# Changing an antibody's side chains against a plant kinase regulatory subunit

An arginine stood out on a loop of the target, cyclin-dependent kinases regulatory subunit 2 from Arabidopsis thaliana. The starting antibody Fv met it with aromatic rings, a backbone hydrogen bond and a salt bridge. Structures and outcomes alike were computational, not measured: a model predicted each complex and judged its interface.

Target sequence: MGQIQYSDKYFDDTFEYRHVVLPPEVAKLLPKNRILSESEWRAIGVQQSRGWVHYAIHRPEPHIMLFRRPLNYQQEHQAQIAK

Starting antibody: VH: EVQLVESGGGLVQPGGSLRLSCAASGFSFRYFWMNWVRQAPGKGLEWVGEIKSKSDSYTTHYAESVKGRFTISRDDSKNSLYLQMNSLKTEDTAVYYCARQPFPTVDEDDREDRLDPWGQGTTVTVSS VL: DIVMTQTPLSLSVTPGQPASISCKSSQSLPPLIANLFLNWVLQKPGQSPQRLIYEASNRDSGVPDRFSGSGSGTDFTLKISRVEAEDVGVYYCMQSSKGFTFGQGTKLEIK

Folding the sequences together gives this model.
């Protein structure tokens, strides 16, 4: 059985991003054309820390899941400073 | 200085109600799935229920022994977890703990994944 | 529906001697992620529970290296290479894949 592969992180000024490549056996478990909740992507075996959001569907290769999270997800009070 | 501090325990009569709180500090509470666990006197640990994060629409699940009587909620703006206990029975007598859900992760640099999941406990006694 | 069975339920150990606790699940945890959800928790007398081991074999921060976890599938083991007085308490295995499921606990005492 193939392994789930996790890309290096990439960034814009708001988020960090990662794509996750599913082997065929796991990709069969993906609902088609639907964003997964945290519980759903954890249930198929994606092993990521907190804050990651499945934010978009990569339609040419749907077995590649697109994830992002806020650059400062561990420091919730940073938003108070920005106001 | 990560902390989970339970409060609100006390003595209550059978059929009564009580609301427990768990105050979280020192970590990004809103991203954690949270659990309640209890321990009756002289007994082992028993799971009570969970509440997931906003990314899972705050979905809750309960042990069969408390389903319909207990309600878990959270307020991420106050870093707080709650357990509303109704129709209490003597078998609900226990120390109640809040706990974070541990998750496997490839993100080994994330310090919060290594934190002890357990709070300190608050005692509930259901007795005539 | 998962049942976690610990053996023994009680241990009495001379200081400096090894100890071993077994935990068996009633269902095979999935082979791809089986070890990822197995934890060991210690409750010292009069204290709240504390996690010792996560993902079957990883020690939590501050846990001495005399504690080691192993196992896969349905069979898991916690070993203490040299028991010390501070190790007394009740040890629980716990799965965390769907809610928490605890073993019965193993009480460790010093002879």
């Amino acid at each position: 059985m193939g392994q789930i592969q996790y890309s290096d992180k990439y960034f814009d000024d708001t988020f960090e991003y990662r794509h996750v490549v599913l082997p065929p056996e796991v990709a069969k478990l993906l609902p088609k054309n639907r964003i997964l909740s945290e519980s759903e992507w954890r249930a198929i075996g994606v092993q990521q820390s907190r804050g990651w959001v499945h934010y978009a569907i990569h339609r040419p290769e749907p077995h590649i899941m697109l994830f992002r999270r806020p650059l400062n997800y561990q420091q919730e009070h940073q938003a108070q400073i920005a106001k | 200085e990560v902390q989970l501090v339970e409060s609100g325990g006390g003595l209550v009569q059978p059929g009564g109600s009580l609301r427990l709180s768990c105050a979280a500090s020192g970590f990004s509470f809103r991203y954690f799935w949270m659990n309640w666990v209890r321990q009756a006197p002289g007994k082992g640990l028993e799971w009570v229920g969970e509440i997931k994060s906003k990314s899972d629409s705050y979905t809750t699940h309960y042990a069969e022994s408390v389903k319909g009587r207990f309600t878990i909620s959270r307020d991420d703006s106050k870093n707080s977890l709650y357990l509303q206990m109704n129709s209490l029975k003597t078998e609900d007598t226990a120390v109640y703990y809040c706990a974070r859900q541990p998750f496997p992760t490839v993100d080994e640099d994330d310090r919060e994944d290594r934190l002890d999941p357990w709070g300190q406990g608050t005692t509930v006694t259901v007795s005539s | 529906d998962i049942v976690m069975t610990q053996t023994p339920l009680s241990l009495s150990v001379t200081p400096g001697q090894p100890a071993s606790i077994s935990c068996k699940s009633s269902q095979s945890l999935p082979p791809l992620i089986a070890n990822l959800f197995l934890n060991w928790v210690l409750q010292k007398p009069g204290q709240s529970p504390q996690r010792l081991i996560y993902e079957a074999s990883n020690r939590d921060s501050g846990v001495p290296d005399r504690f080691s976890g192993s196992g896969s599938g349905t069979d898991f083991t916690l070993k203490i290479s040299r028991v010390e007085a501070e190790d007394v308490g009740v040890y629980y295995c716990m799965q965390s894949s769907k809610g928490f499921t605890f073993g019965q606990g193993t009480k460790l005492e010093i002879k």

Numbering runs sequentially along each chain. The arginine, target R50, lay in a stretch beginning at Q47 that the heavy CDR-H3 loop followed closely. Heavy CDR-H1 and CDR-H2 covered a neighbouring patch around target E38 and S39.

## Heavy Y to W at position 31

Changing Y to W at heavy position 31 was expected to reduce affinity. The tyrosine had rested against target R50, G51 and Y73. Tryptophan kept those neighbours, reached P70 and hydrogen-bonded to E76. However, heavy S53 and D56 lost hydrogen bonds to target residues S37 through S39, so the larger ring may have disturbed the fit elsewhere. The starting design was retained.

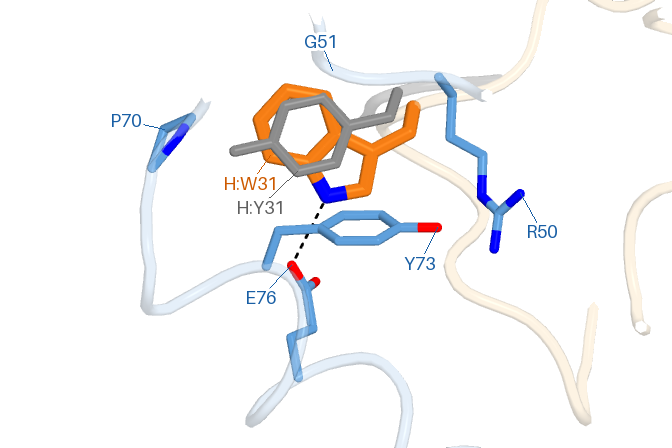
Heavy Y to W at position 31, with the old side chain gray, the new one orange, and target R50, G51, P70, Y73 and E76 blue. Each close-up shows one of several predicted models, with close polar atoms joined by dashes; the discussion ignores those that don't recur across predictions.

## Heavy D to Y at position 113

The mutant with D to Y at heavy position 113 was less likely to bind, by the model, and was dropped. Aspartate had made a hydrogen bond to target S49 and a salt bridge with R50. Tyrosine still hydrogen-bonded to R50 but left S49. A neutral ring was probably a poor substitute for an acid beside that arginine.

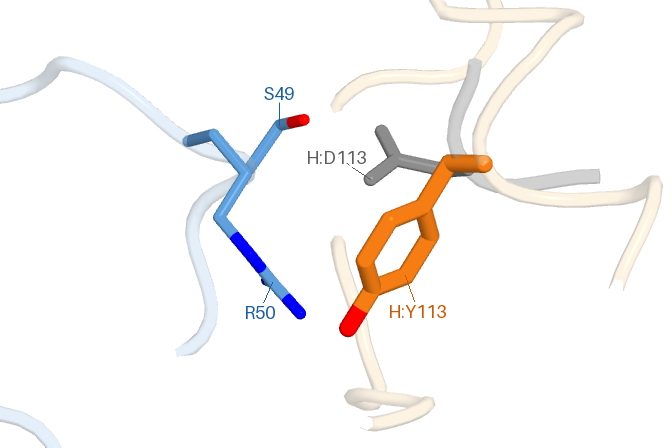
Heavy D to Y at position 113, beside target S49 and R50.

## Heavy D to M at position 116

A change of D to M at heavy position 116 was expected to enhance affinity greatly, and this mutant became the best design so far. Neither residue made lasting contact with the target. Elsewhere in CDR-H3, heavy P104, D107 and D113 gained hydrogen bonds to target Q48, S49 and R50, respectively, while some contacts with E38 and Y73 disappeared. The effect was presumably indirect: methionine at the loop's base may have helped it settle against the target.

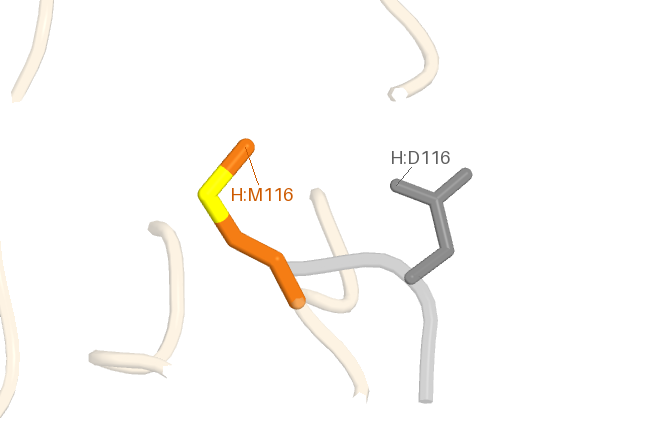
Heavy D to M at position 116, with the old binder laid onto the new pose and no target residue near enough to draw.

## Heavy D to T at position 107

By the model, D to T at heavy position 107 left the antibody far less likely to bind than the best design so far. Aspartate had formed a salt bridge with target R18 and hydrogen bonds to S49 and W52. Threonine merely grazed R18, apparently lacking the charge and reach to hold that network together. The change was discarded.

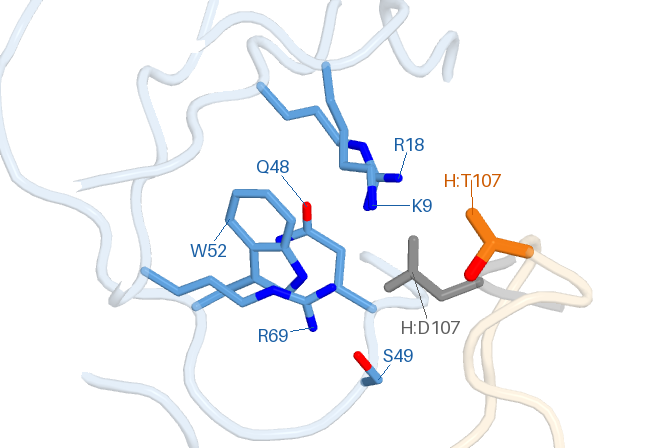
Heavy D to T at position 107, among target residues including R18, S49 and W52.

## Heavy D to L at position 110

Expected affinity hardly moved with D to L at heavy position 110, so aspartate stayed. It had paired with target R50 and R69 and hydrogen-bonded to S49, Y73 and Q74. Leucine instead nestled against S49, R50, Y73 and H77. That packing, along with new hydrogen bonds from heavy CDR-H1, may have offset the lost salt bridges.

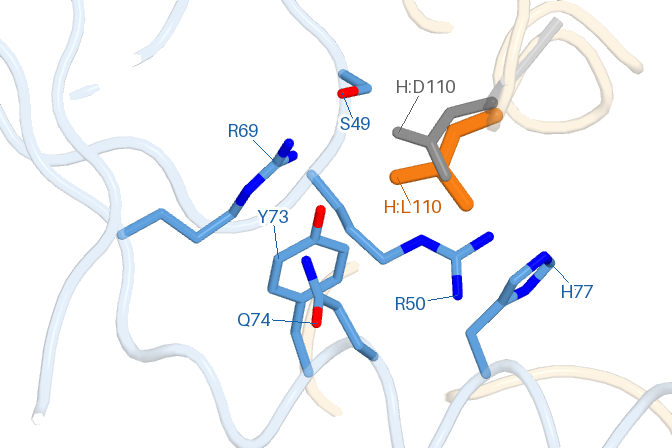
Heavy D to L at position 110, with target S49, R50, R69, Y73, Q74 and H77.

## Heavy W to Y at position 33

With W to Y at heavy position 33, the mutant was about as likely to bind, by the model, and was not kept. Tryptophan had touched target E38, S39 and R42. Tyrosine lost R42 but hydrogen-bonded to the S39 backbone, while heavy D107 let go of target S49. The gains and losses may have cancelled.

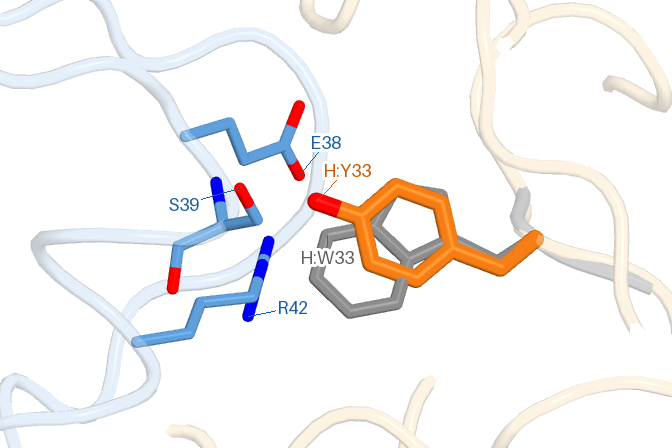
Heavy W to Y at position 33, near target E38, S39 and R42.

## Heavy D to Y at position 113, alongside M116

Repeated in the design carrying heavy M116, D to Y at heavy position 113 was expected to reduce affinity sharply. Tyrosine stayed against target S49 and R50 and added hydrogen bonds to Y73 and H77. But the R50 salt bridge vanished again, and heavy P104 lost its backbone bond to target Q48. Both attempts suggested that the charge mattered here, and aspartate remained.

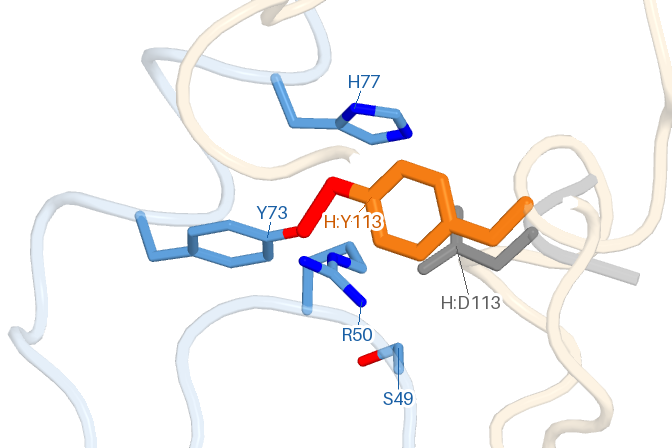
Heavy D to Y at position 113, with target S49, R50, Y73 and H77.

## Heavy W to F at position 33

The change of W to F at heavy position 33 made binding slightly more likely, by the model, and was carried forward. Phenylalanine held on to target E38 and S39 and gave up R42, while heavy S55 and D56 gained contacts with target E38. A smaller ring may have let CDR-H2 sit closer, although tyrosine's neutral result suggested that size was not the whole explanation.

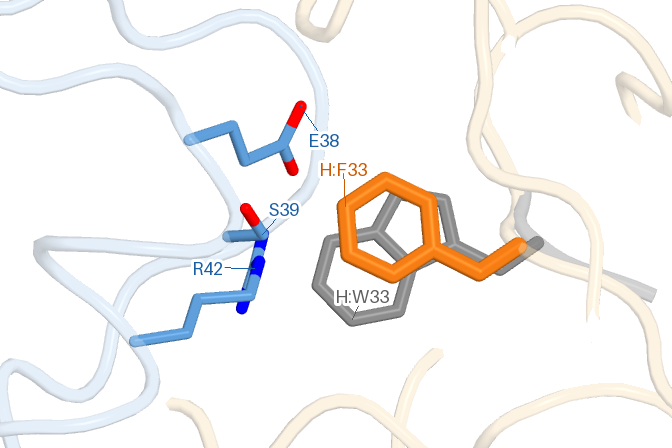
Heavy W to F at position 33, next to target E38, S39 and R42.

## Light P to A at position 31

In the light chain, P to A at position 31 left expected affinity essentially unchanged. Proline had leaned on target M1, whereas alanine found no consistent partner. Chain ends are often mobile, so that contact was probably worth little. Proline was retained.

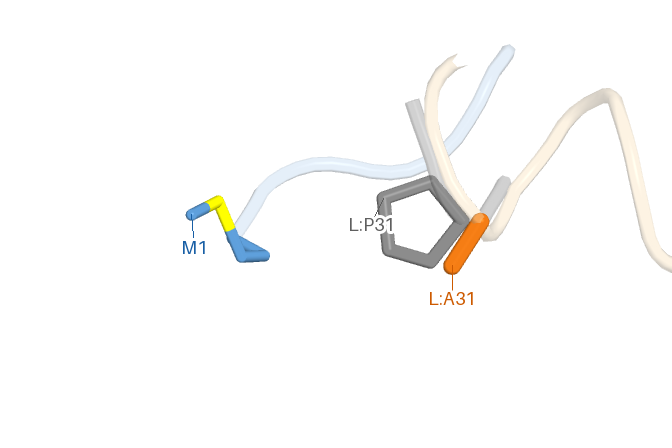
Light P to A at position 31, beside target M1.

## Heavy D to E at position 107

The model judged the mutant with D to E at heavy position 107 about as likely to bind as the best design so far. Glutamate preserved the links to target R18, S49 and W52 and added salt bridges with K9 and R69. Set beside the threonine result, this suggested that an acid was important here, while further charge pairs added little. Aspartate stayed.

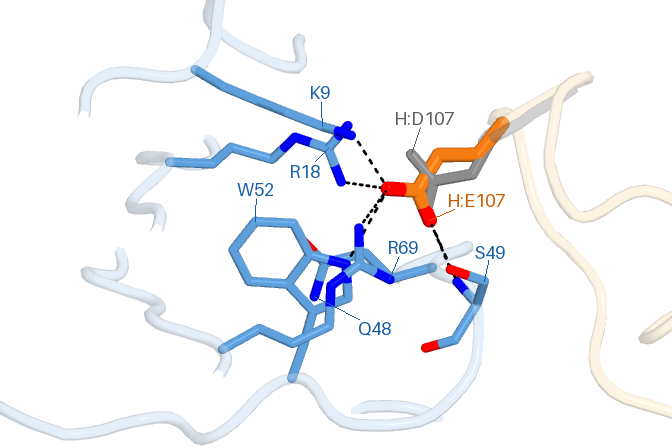
Heavy D to E at position 107, surrounded by target K9, R18, Q48, S49, W52 and R69.

## Heavy K to Y at position 52

Changing K to Y at heavy position 52 was expected to enhance affinity a little, and the change joined the best design so far. Both side chains lay against target S39, so the contacts did not explain the gain. A rigid ring may simply have covered this spot better than a flexible lysine.

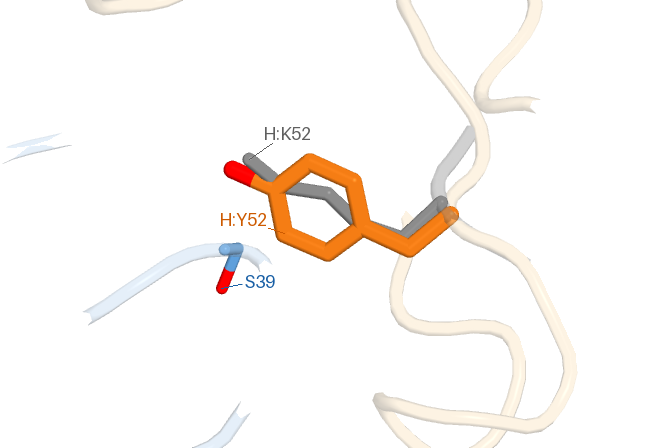
Heavy K to Y at position 52, next to target S39.

## Heavy V to R at position 106

No real shift in affinity was expected from V to R at heavy position 106, and valine was kept. Both residues touched target Y6 and made a backbone hydrogen bond with Q47. Arginine also lay along Q47, which heavy P104 ceased to touch. A bond between backbones could plausibly tolerate very different side chains.

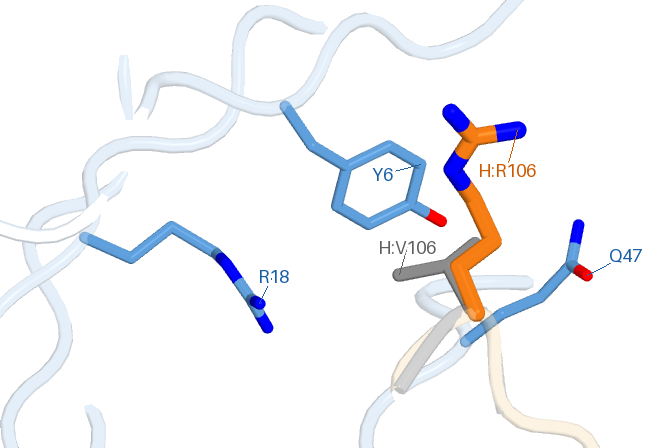
Heavy V to R at position 106, with target Y6, R18 and Q47.

## Heavy S to N at position 57

After S to N at heavy position 57, binding was about as likely as before, by the model. Neither side chain engaged the target reliably, and small shifts around target E76 and H77 brought no evident benefit. The change was left out.

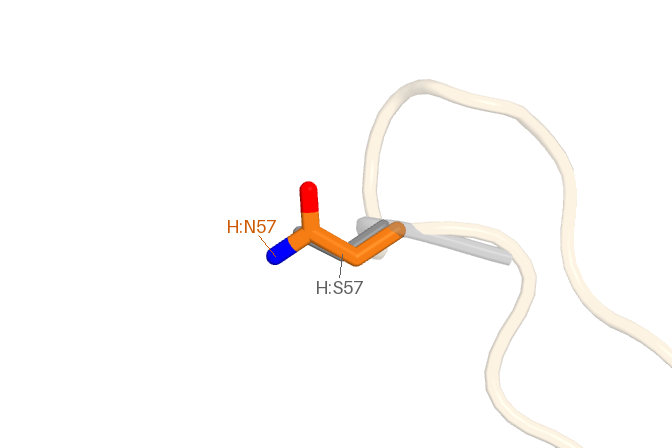
Heavy S to N at position 57, with no target residue close enough to show.

## Heavy F to N at position 27

Expected affinity stayed roughly level with F to N at heavy position 27, which was not adopted. Phenylalanine had only brushed target Q80, and asparagine hydrogen-bonded to it. Heavy D109 also gained partners, but heavy R30 and Y31 lost polar links to target E76, perhaps evening the balance.

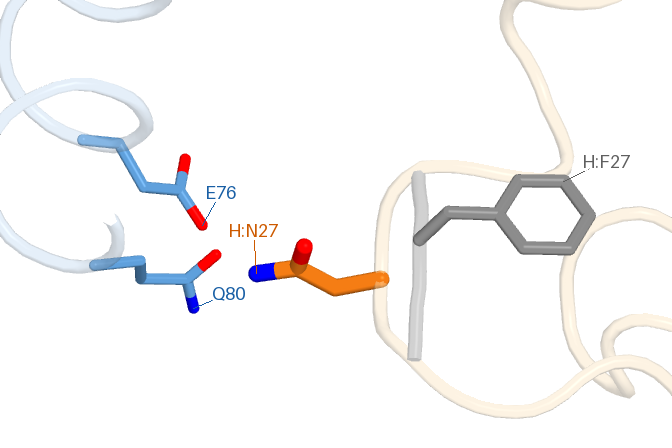
Heavy F to N at position 27, near target E76 and Q80, with the old binder laid onto the new pose.

## The final design

The best design overall carried three heavy chain changes: D to M at position 116, W to F at position 33 and K to Y at position 52. By the model, it was far more likely to bind than the starting antibody.

Final antibody: VH: EVQLVESGGGLVQPGGSLRLSCAASGFSFRYFFMNWVRQAPGKGLEWVGEIYSKSDSYTTHYAESVKGRFTISRDDSKNSLYLQMNSLKTEDTAVYYCARQPFPTVDEDDREDRLMPWGQGTTVTVSS VL: DIVMTQTPLSLSVTPGQPASISCKSSQSLPPLIANLFLNWVLQKPGQSPQRLIYEASNRDSGVPDRFSGSGSGTDFTLKISRVEAEDVGVYYCMQSSKGFTFGQGTKLEIK

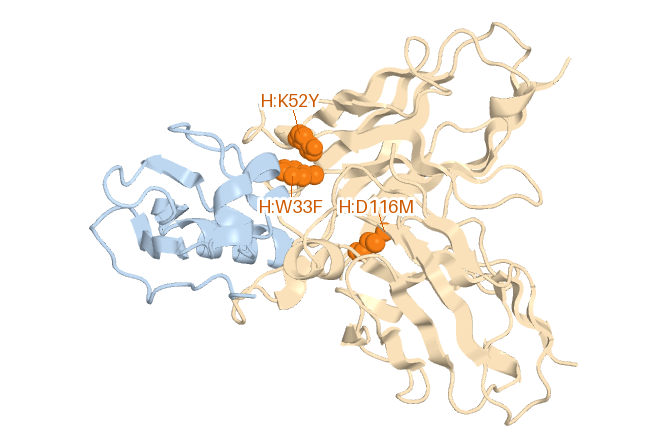
The whole final complex, with the target pale blue, the binder pale orange and side chains that differ from the start as orange spheres.

## What this target wants from a binder

The predictions favored an acidic CDR-H3 laid along target Q47 to R50, with heavy P104 and V106 pairing backbone to backbone. Heavy position 107 suited either aspartate or glutamate, facing target R18, S49 and W52, and heavy position 113 suited aspartate facing R50. Not every salt bridge appeared essential, since heavy position 110 accepted leucine. The largest predicted gain came from methionine at heavy position 116, outside the contact surface.

At target E38 and S39, the model slightly preferred phenylalanine at heavy position 33 and tyrosine at 52, beside the hydrogen bonds of heavy S55 and D56. Heavy Y31 and F32 set aromatic rings against target R50, while light I33 and L36 supplied nonpolar contacts around target I44 to Q47.

The predictions argued against threonine at heavy position 107, tyrosine at 113 and tryptophan at 31. Overall, they favored preserving the charge pairs of heavy positions 107 and 113 over reaching for extra contacts.